Client: The target is the pre-tape measure chaperone protein from Dolichocephalovirinae.

Target sequence: MSTVLDDLFATNTTAEEDGVWVDVTATLKLKVRAYSAKVVGDLRDKLTKPYQMLLRQNLKIPDEQNEDIALKVIAGGVLADWKGLTAKNQDGVEVDVPFTAETAYDYLKRLPKLANFIVGVATDSTFFKDEELREDGAKN

Starting minibinder: MTIAEILREEYEKLGVDREEELEGLEEDVSPEEVENFLRTLGRFSSPPLAIAFIDLFIELYKEAR

Here is the predicted structure of the unmutated complex.
Amino acid sequence: MSTVLDDLFATNTTAEEDGVWVDVTATLKLKVRAYSAKVVGDLRDKLTKPYQMLLRQNLKIPDEQNEDIALKVIAGGVLADWKGLTAKNQDGVEVDVPFTAETAYDYLKRLPKLANFIVGVATDSTFFKDEELREDGAKN
Amino acid sequence: MTIAEILREEYEKLGVDREEELEGLEEDVSPEEVENFLRTLGRFSSPPLAIAFIDLFIELYKEAR
């Protein structure tokens, strides 16, 4: 017999921590974790730790460093994977771009609308509550 | 139909005026990409998220071209 707490934990935790796929173009898909996921929070804590003395003195992290932290949290935590991303090499030929946190950071720094969209998905709980409906459909 | 024509119609449905974002988007889009764009956009019930998706679509189009 499951309780209300069991139902909530079984559904939300799995999707939030693993991420959900979102189709962006006909070929490009992004796998996005919830912003509340443990891996995301741990990364954010790690990256902000060097600035704790400033924060305790009610000083702000400088804008450049603050943006850098935000992008690294998205690239290394919120964004879990992608498929179908291509770019032209030096010869002008389209090649697949494999997912890495470093490559993701470079794209997010250059493409602020991408970063904004990913955060939008990651903070919208409805994307992570539909996991039970999708799992039921997949089993059929 | 052009990217600008598709996006102008979608902005109109969302009740926003973003004509400045459409400058220079006069190229045609394949039927496959139009179908994917509209299908994916239709899955977003939140207008701010739908607008963010449109912004991303524009950004990716400009990056690819």
């Amino acid at each position: 017999m499951s309780t209300v707490l069991d139902d909530l934990f079984a559904t939300n935790t799995t999707a939030e921590e693993d991420g959900v796929w979102v189709d962006v173009t006909a070929t490009l898909k992004l796998k996005v974790r919830a912003y509340s996921a443990k891996v995301v929070g741990d990364l954010r804590d790690k990256l902000t730790k060097p600035y704790q003395m400033l924060l305790r003195q009610n000083l702000k992290i400088p804008d450049e460093q603050n943006e850098d932290i935000a992008l690294k949290v998205i690239a290394g935590g919120v964004l879990a994977d992608w498929k179908g991303l291509t770019a032209k090499n030096q010869d002008g030929v389209e090649v697949d771009v494999p997912f890495t946190a470093e490559t993701a950071y470079d794209y997010l720094k250059r493409l602020p609308k991408l970063a904004n969209f990913i955060v939008g998905v990651a903070t919208d709980s409805t994307f992570f509550k539909d996991e039970e409906l999708r799992e039921d459909g997949a089993k059929n | 139909m052009t990217i600008a024509e598709i996006l102008r119609e979608e902005y109109e449905k969302l009740g926003v005026d973003r004509e400045e974002e459409l400058e220079g988007l006069e190229e045609d889009v394949s039927p496959e990409e139009v179908e994917n764009f509209l299908r994916t956009l239709g899955r977003f019930s939140s207008p701010p998220l739908a607008i963010a998706f449109i912004d991303l679509f524009i950004e990716l189009y400009k990056e690819a071209r």

Consultant: All structures and outcomes here are computed predictions, not measurements.

Client: What does Ala52→Tyr do, in the binder's third helix?

Consultant: It is predicted to bind far more weakly. Ala52 only grazes the target's Asn116 and Phe117, and with tyrosine there is no reliable placement of the binder. The ring may be too large for that spot, so the starting design remains our template, the best so far.

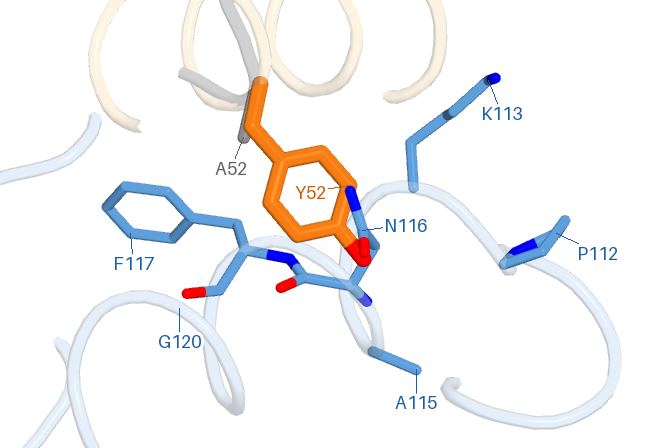
Ala52→Tyr laid onto the earlier pose near target Asn116 and Phe117, with the old side chain gray, the new one orange and target residues blue. Throughout, dashed lines are the polar contacts of just the one model drawn; a bond that most other predictions lack is treated as absent in the text.

Client: And Leu56→Phe with Glu59→Leu, on the same helix?

Consultant: The pair ranks far worse, with no dependable pose. Leu56 rests against the target's Val24, Leu114 and Phe117, while Glu59 hydrogen-bonds to the backbone of its Lys113 and Leu114. Phenylalanine adds bulk and leucine cannot make those bonds, so either could be responsible.

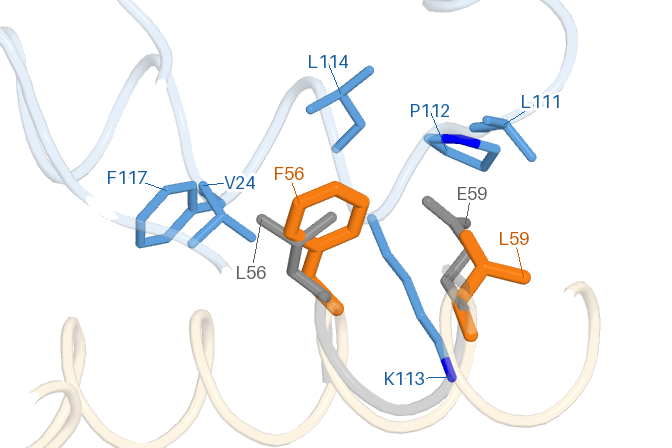
Leu56→Phe and Glu59→Leu beside target Val24, Lys113, Leu114 and Phe117.

Client: How about Leu56→Trp with Glu63→Gln?

Consultant: Predicted affinity decreases sharply, and the pose again becomes uncertain. Tryptophan may crowd the hydrophobic patch under Leu56, but neutral glutamine also gives up Glu63's salt bridge to the target's Arg110.

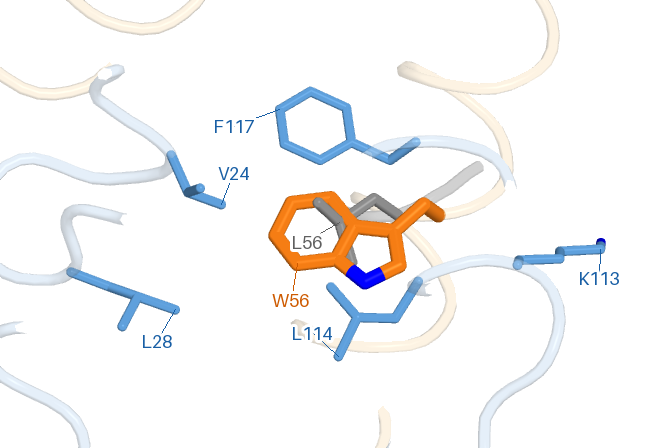
Leu56→Trp among target Val24, Leu114 and Phe117.

Client: What about Thr40→Arg, in the second helix, with Glu59→Met?

Consultant: That ranks level with the template, which stays. Thr40 hydrogen-bonds to the backbone of target Asp23; arginine bonds to the Val24 backbone instead and lies against Asp23 and Thr25. Met59 still touches target Leu111 and Lys113 but lacks glutamate's backbone bonds, and the binder's Asn36 loses its contacts. Gains may offset losses, but Glu59's bonds appear dispensable in this combination.

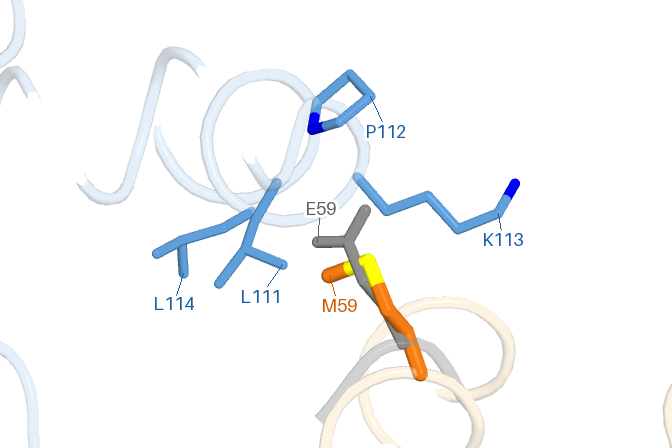
Glu59→Met beside target Leu111, Lys113 and Leu114.

Client: What happens with Leu56→Ile and Leu60→Ile?

Consultant: It scores far below the template, without a convincing pose. Leu56 sits on the hydrophobic patch, and Leu60, a turn along, just brushes target Val24, Thr25, Leu28 and Leu111. Isoleucine is equally greasy but branches nearer the backbone, so shape may be the problem at either site.

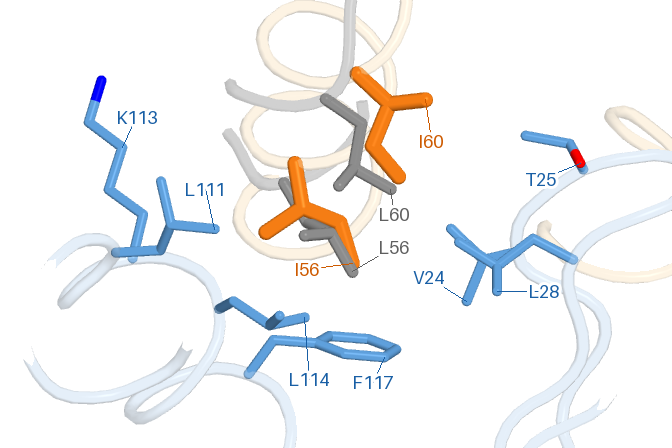
Leu56→Ile and Leu60→Ile facing target Val24, Leu28, Leu111, Leu114 and Phe117.

Client: And Leu49→Asn with Glu63→Phe, toward opposite ends of the third helix?

Consultant: This is predicted to bind more weakly. Leu49 contacts target Phe117, Gly120, Asp124 and Phe127, whereas polar asparagine keeps only Gly120. Phe63 loses the Arg110 salt bridge and finds no lasting partner. New hydrogen bonds from the binder's backbone to target Asp124 and Thr126 apparently fail to compensate.

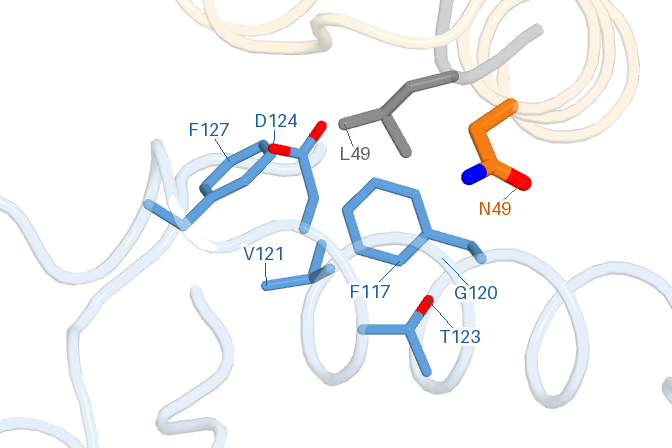
Leu49→Asn near target Phe117, Gly120, Asp124 and Phe127.

Client: How does the trial with Thr40→Gly and Arg43→Lys fare?

Consultant: It ranks better and becomes the template. The contacts do not explain why. Glycine loses Thr40's hydrogen bond, the binder's Asn36 loses its bond to the target's Thr25 backbone, and Lys43 only skims target Asp23, as arginine does, plus Asp136.

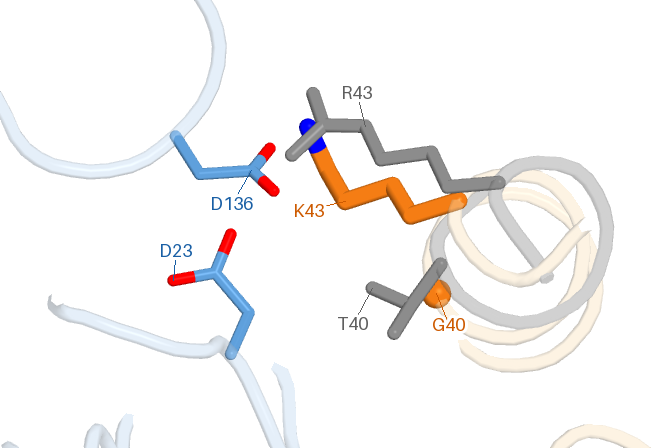
Thr40→Gly and Arg43→Lys near target Asp23 and Asp136.

Client: From there, what of Lys43→Ala with Phe44→Leu?

Consultant: Predicted affinity decreases steeply, and no trustworthy pose emerges. Phe44, in the loop after the second helix, nestles against target Val22, Phe117 and Phe127. Leucine may fill that aromatic site poorly, though alanine also removes a positive charge near two target aspartates.

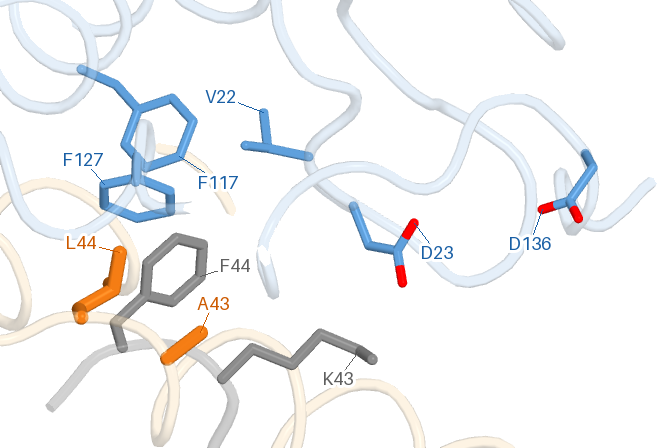
Lys43→Ala and Phe44→Leu near target Val22, Asp23, Phe117 and Phe127.

Client: And Leu49→Glu with Leu56→Ala?

Consultant: The variant ranks far worse and cannot be placed with confidence. Glutamate would put a charge where Leu49 meets target Phe117, Gly120, Val121 and Phe127, a largely nonpolar surface. Alanine trims the side chain facing target Val24, Leu114 and Phe117. This trial alone cannot separate the two.

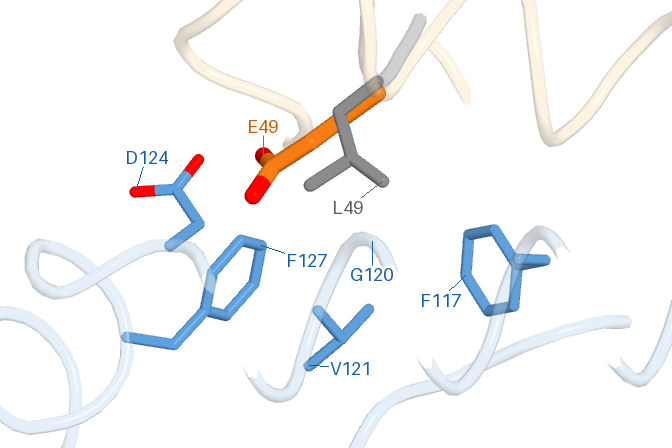
Leu49→Glu laid onto the earlier pose near target Phe117, Val121, Asp124 and Phe127.

Client: What about Phe53→Leu with Glu59→Asp, both in the third helix?

Consultant: It is predicted to bind much more weakly, with no settled pose. Phe53 spans target Val24 and Phe117, and leucine offers less surface. Aspartate keeps Glu59's charge but may be too short to reach the target's Lys113 and Leu114 backbone.

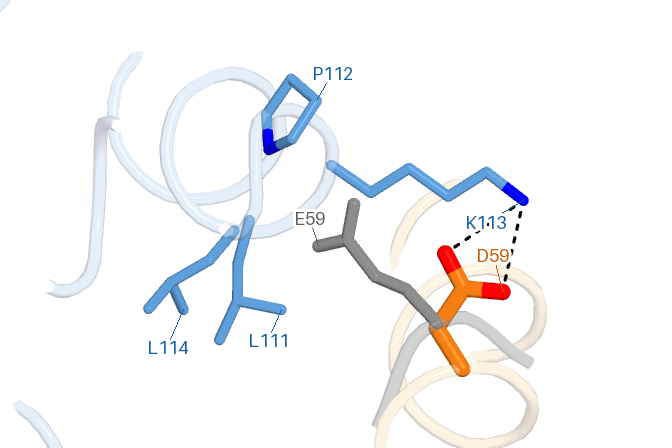
Glu59→Asp beside target Leu111, Pro112, Lys113 and Leu114.

Client: And Ser45→Lys, in the loop, with Leu56→Ala?

Consultant: This is predicted to bind more tightly and becomes the template. Neither serine nor lysine at 45 holds a steady contact. Ala56 keeps target Leu114 and Phe117 but releases Val24, while the binder's Leu60 now rests on target Val24 and Thr25, and its Phe57 on Thr25. A smaller side chain may let the helix settle differently, though Lys45 could contribute. Since Ala56 is tolerated here, Glu49 looks the likelier cause of the earlier pair's drop.

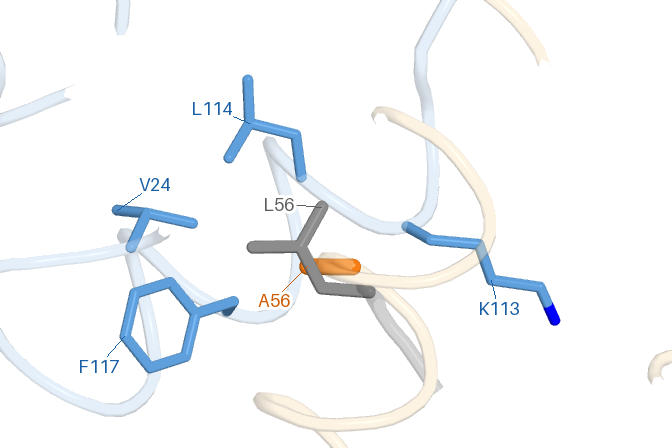
Leu56→Ala facing target Val24, Leu114 and Phe117.

Client: What do Ala52→Glu and Leu60→Lys do?

Consultant: Together they score far below the template, leaving the pose unresolved. Ala52 now lies against target Phe117, and Leu60 against Val24, Thr25, Leu28 and Leu114. Both substitutions bring charge onto mostly hydrophobic surface, where shedding water is probably costly.

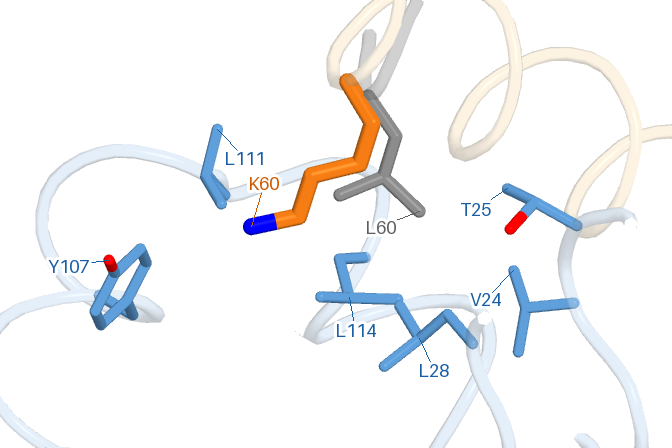
Leu60→Lys laid onto the earlier pose near target Val24, Thr25, Leu28 and Leu114.

Client: What about Gly40→Thr alone, restoring the starting residue?

Consultant: Predicted affinity increases, and this is the new template. Glycine has no steady contact, while threonine packs against target Asp23 and Val24. The binder's Phe44 gains contact with target Val22, although Leu60 loses Val24, Thr25 and Leu28. Threonine plausibly fills space that glycine leaves empty, which casts doubt on glycine as the source of the earlier gain.

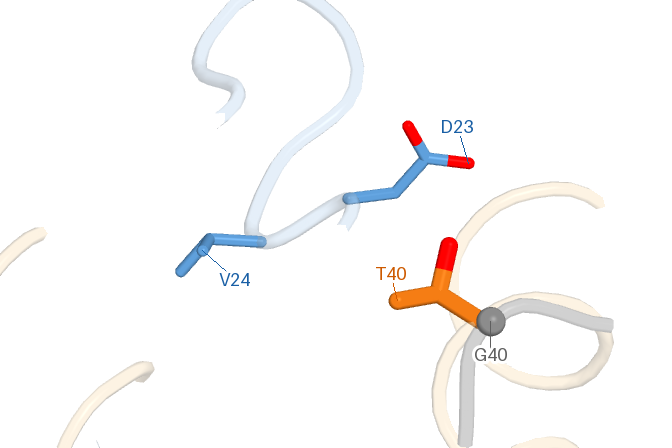
Gly40→Thr beside target Asp23 and Val24.

Client: And Asp17→Ser, in a binder loop, with Lys43→Arg?

Consultant: The ranking hardly moves, so the template stays. Position 17 has no lasting contact either way. Lys43 now forms a salt bridge with target Asp23, while arginine only brushes Trp21, Val22, Asp23 and Phe127. The binder's Leu60 regains target Leu28, perhaps offsetting that loss.

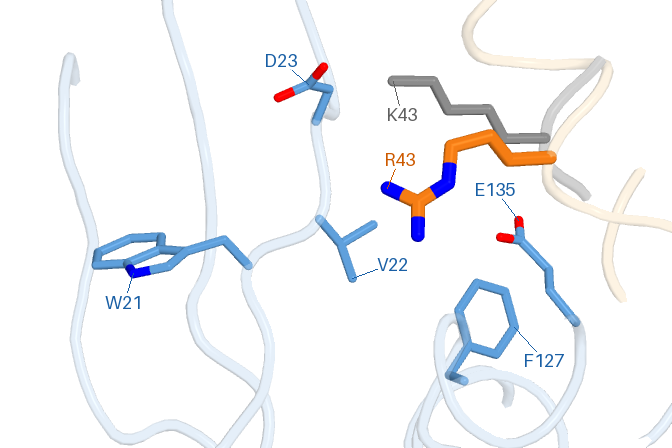
Lys43→Arg near target Trp21, Val22, Asp23 and Phe127.

Client: How about Ala52→Tyr with Phe57→Arg?

Consultant: It ranks far worse, and the binder shifts position. Tyr52 meets target Ala70 where alanine touches Phe117. Arg57 gives up phenylalanine's contact with target Thr25 and hydrogen-bonds to Thr123 and the Gly120 backbone. The binder's Ala56 also leaves Phe117. Tyrosine alone is disruptive in the first trial, so its bulk is a reasonable suspect.

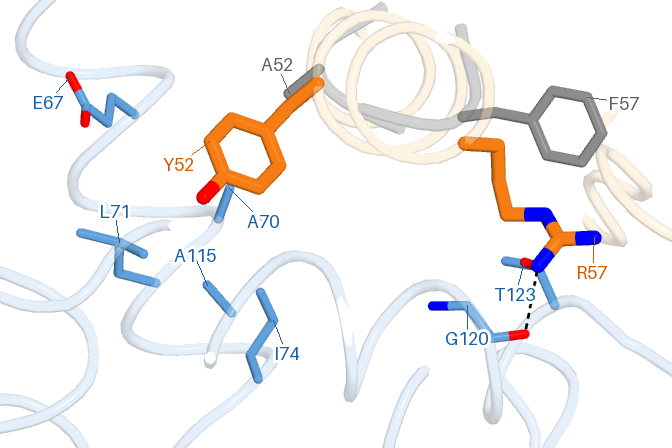
Ala52→Tyr and Phe57→Arg, with the old binder laid onto the new pose, near target Ala70, Gly120 and Thr123.

Client: And Glu21→Tyr, in a binder loop, with Lys43→Arg?

Consultant: Predicted affinity is essentially unchanged, and the template stays. Glu21 has no steady partner, whereas tyrosine lies against target Lys113 and hydrogen-bonds to it. Arg43 keeps the salt bridge to target Asp23. Extra contacts need not improve the ranking.

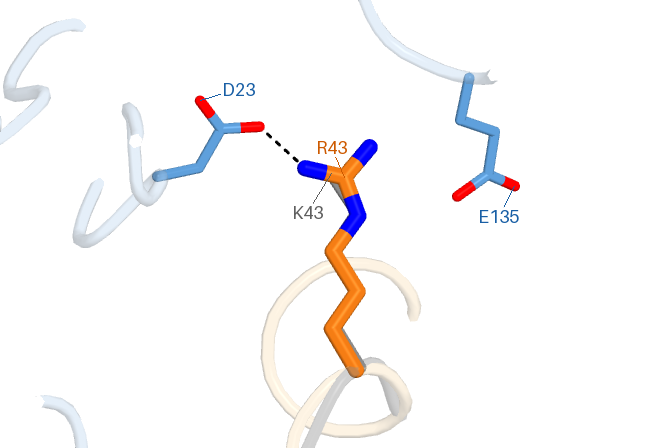
Lys43→Arg near target Asp23 and Glu135.

Client: Which design is best overall?

Consultant: The template made by restoring Thr40. It carries Arg43→Lys, Ser45→Lys and Leu56→Ala, ranks far better than the start, and has a confidently predicted interface.

Final sequence: MTIAEILREEYEKLGVDREEELEGLEEDVSPEEVENFLRTLGKFKSPPLAIAFIDAFIELYKEAR

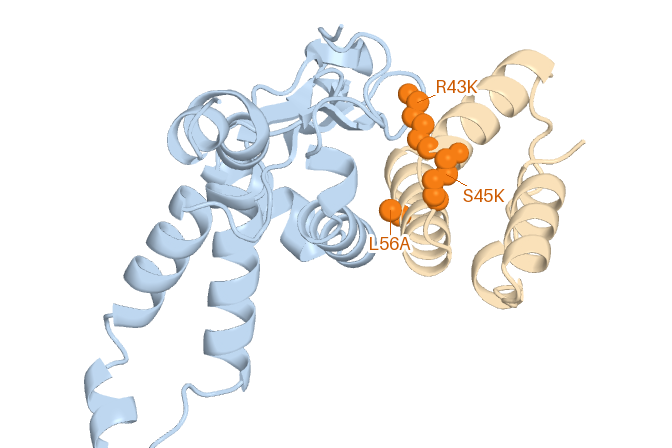
The whole final complex, with the target pale blue, the binder pale orange and side chains that differ from the start as orange spheres.

Client: So what does this target want from a binder?

Consultant: The predictions favor hydrophobic cover around the target's Phe117, supplied by the binder's Phe44, Leu49 and Phe53, with small alanines at 52 and 56. The binder's Phe57 and Leu60 extend that cover to target Thr25 and Leu114.

At the edges, they favor threonine over glycine at binder position 40, and a positive residue at 43 near target Asp23, with lysine and arginine ranking similarly in the later trials. Binder Glu59 meets the target's Lys113 and Leu114 backbone, though methionine is tolerated in one pairing, and Glu63 pairs with target Arg110.

The predictions disfavor tyrosine at binder position 52 most clearly. They also argue against aromatics or isoleucine at 56, polar or charged residues at 49, charge at 52 or 60, and smaller residues at 44 and 53, although those warnings all rest on paired substitutions.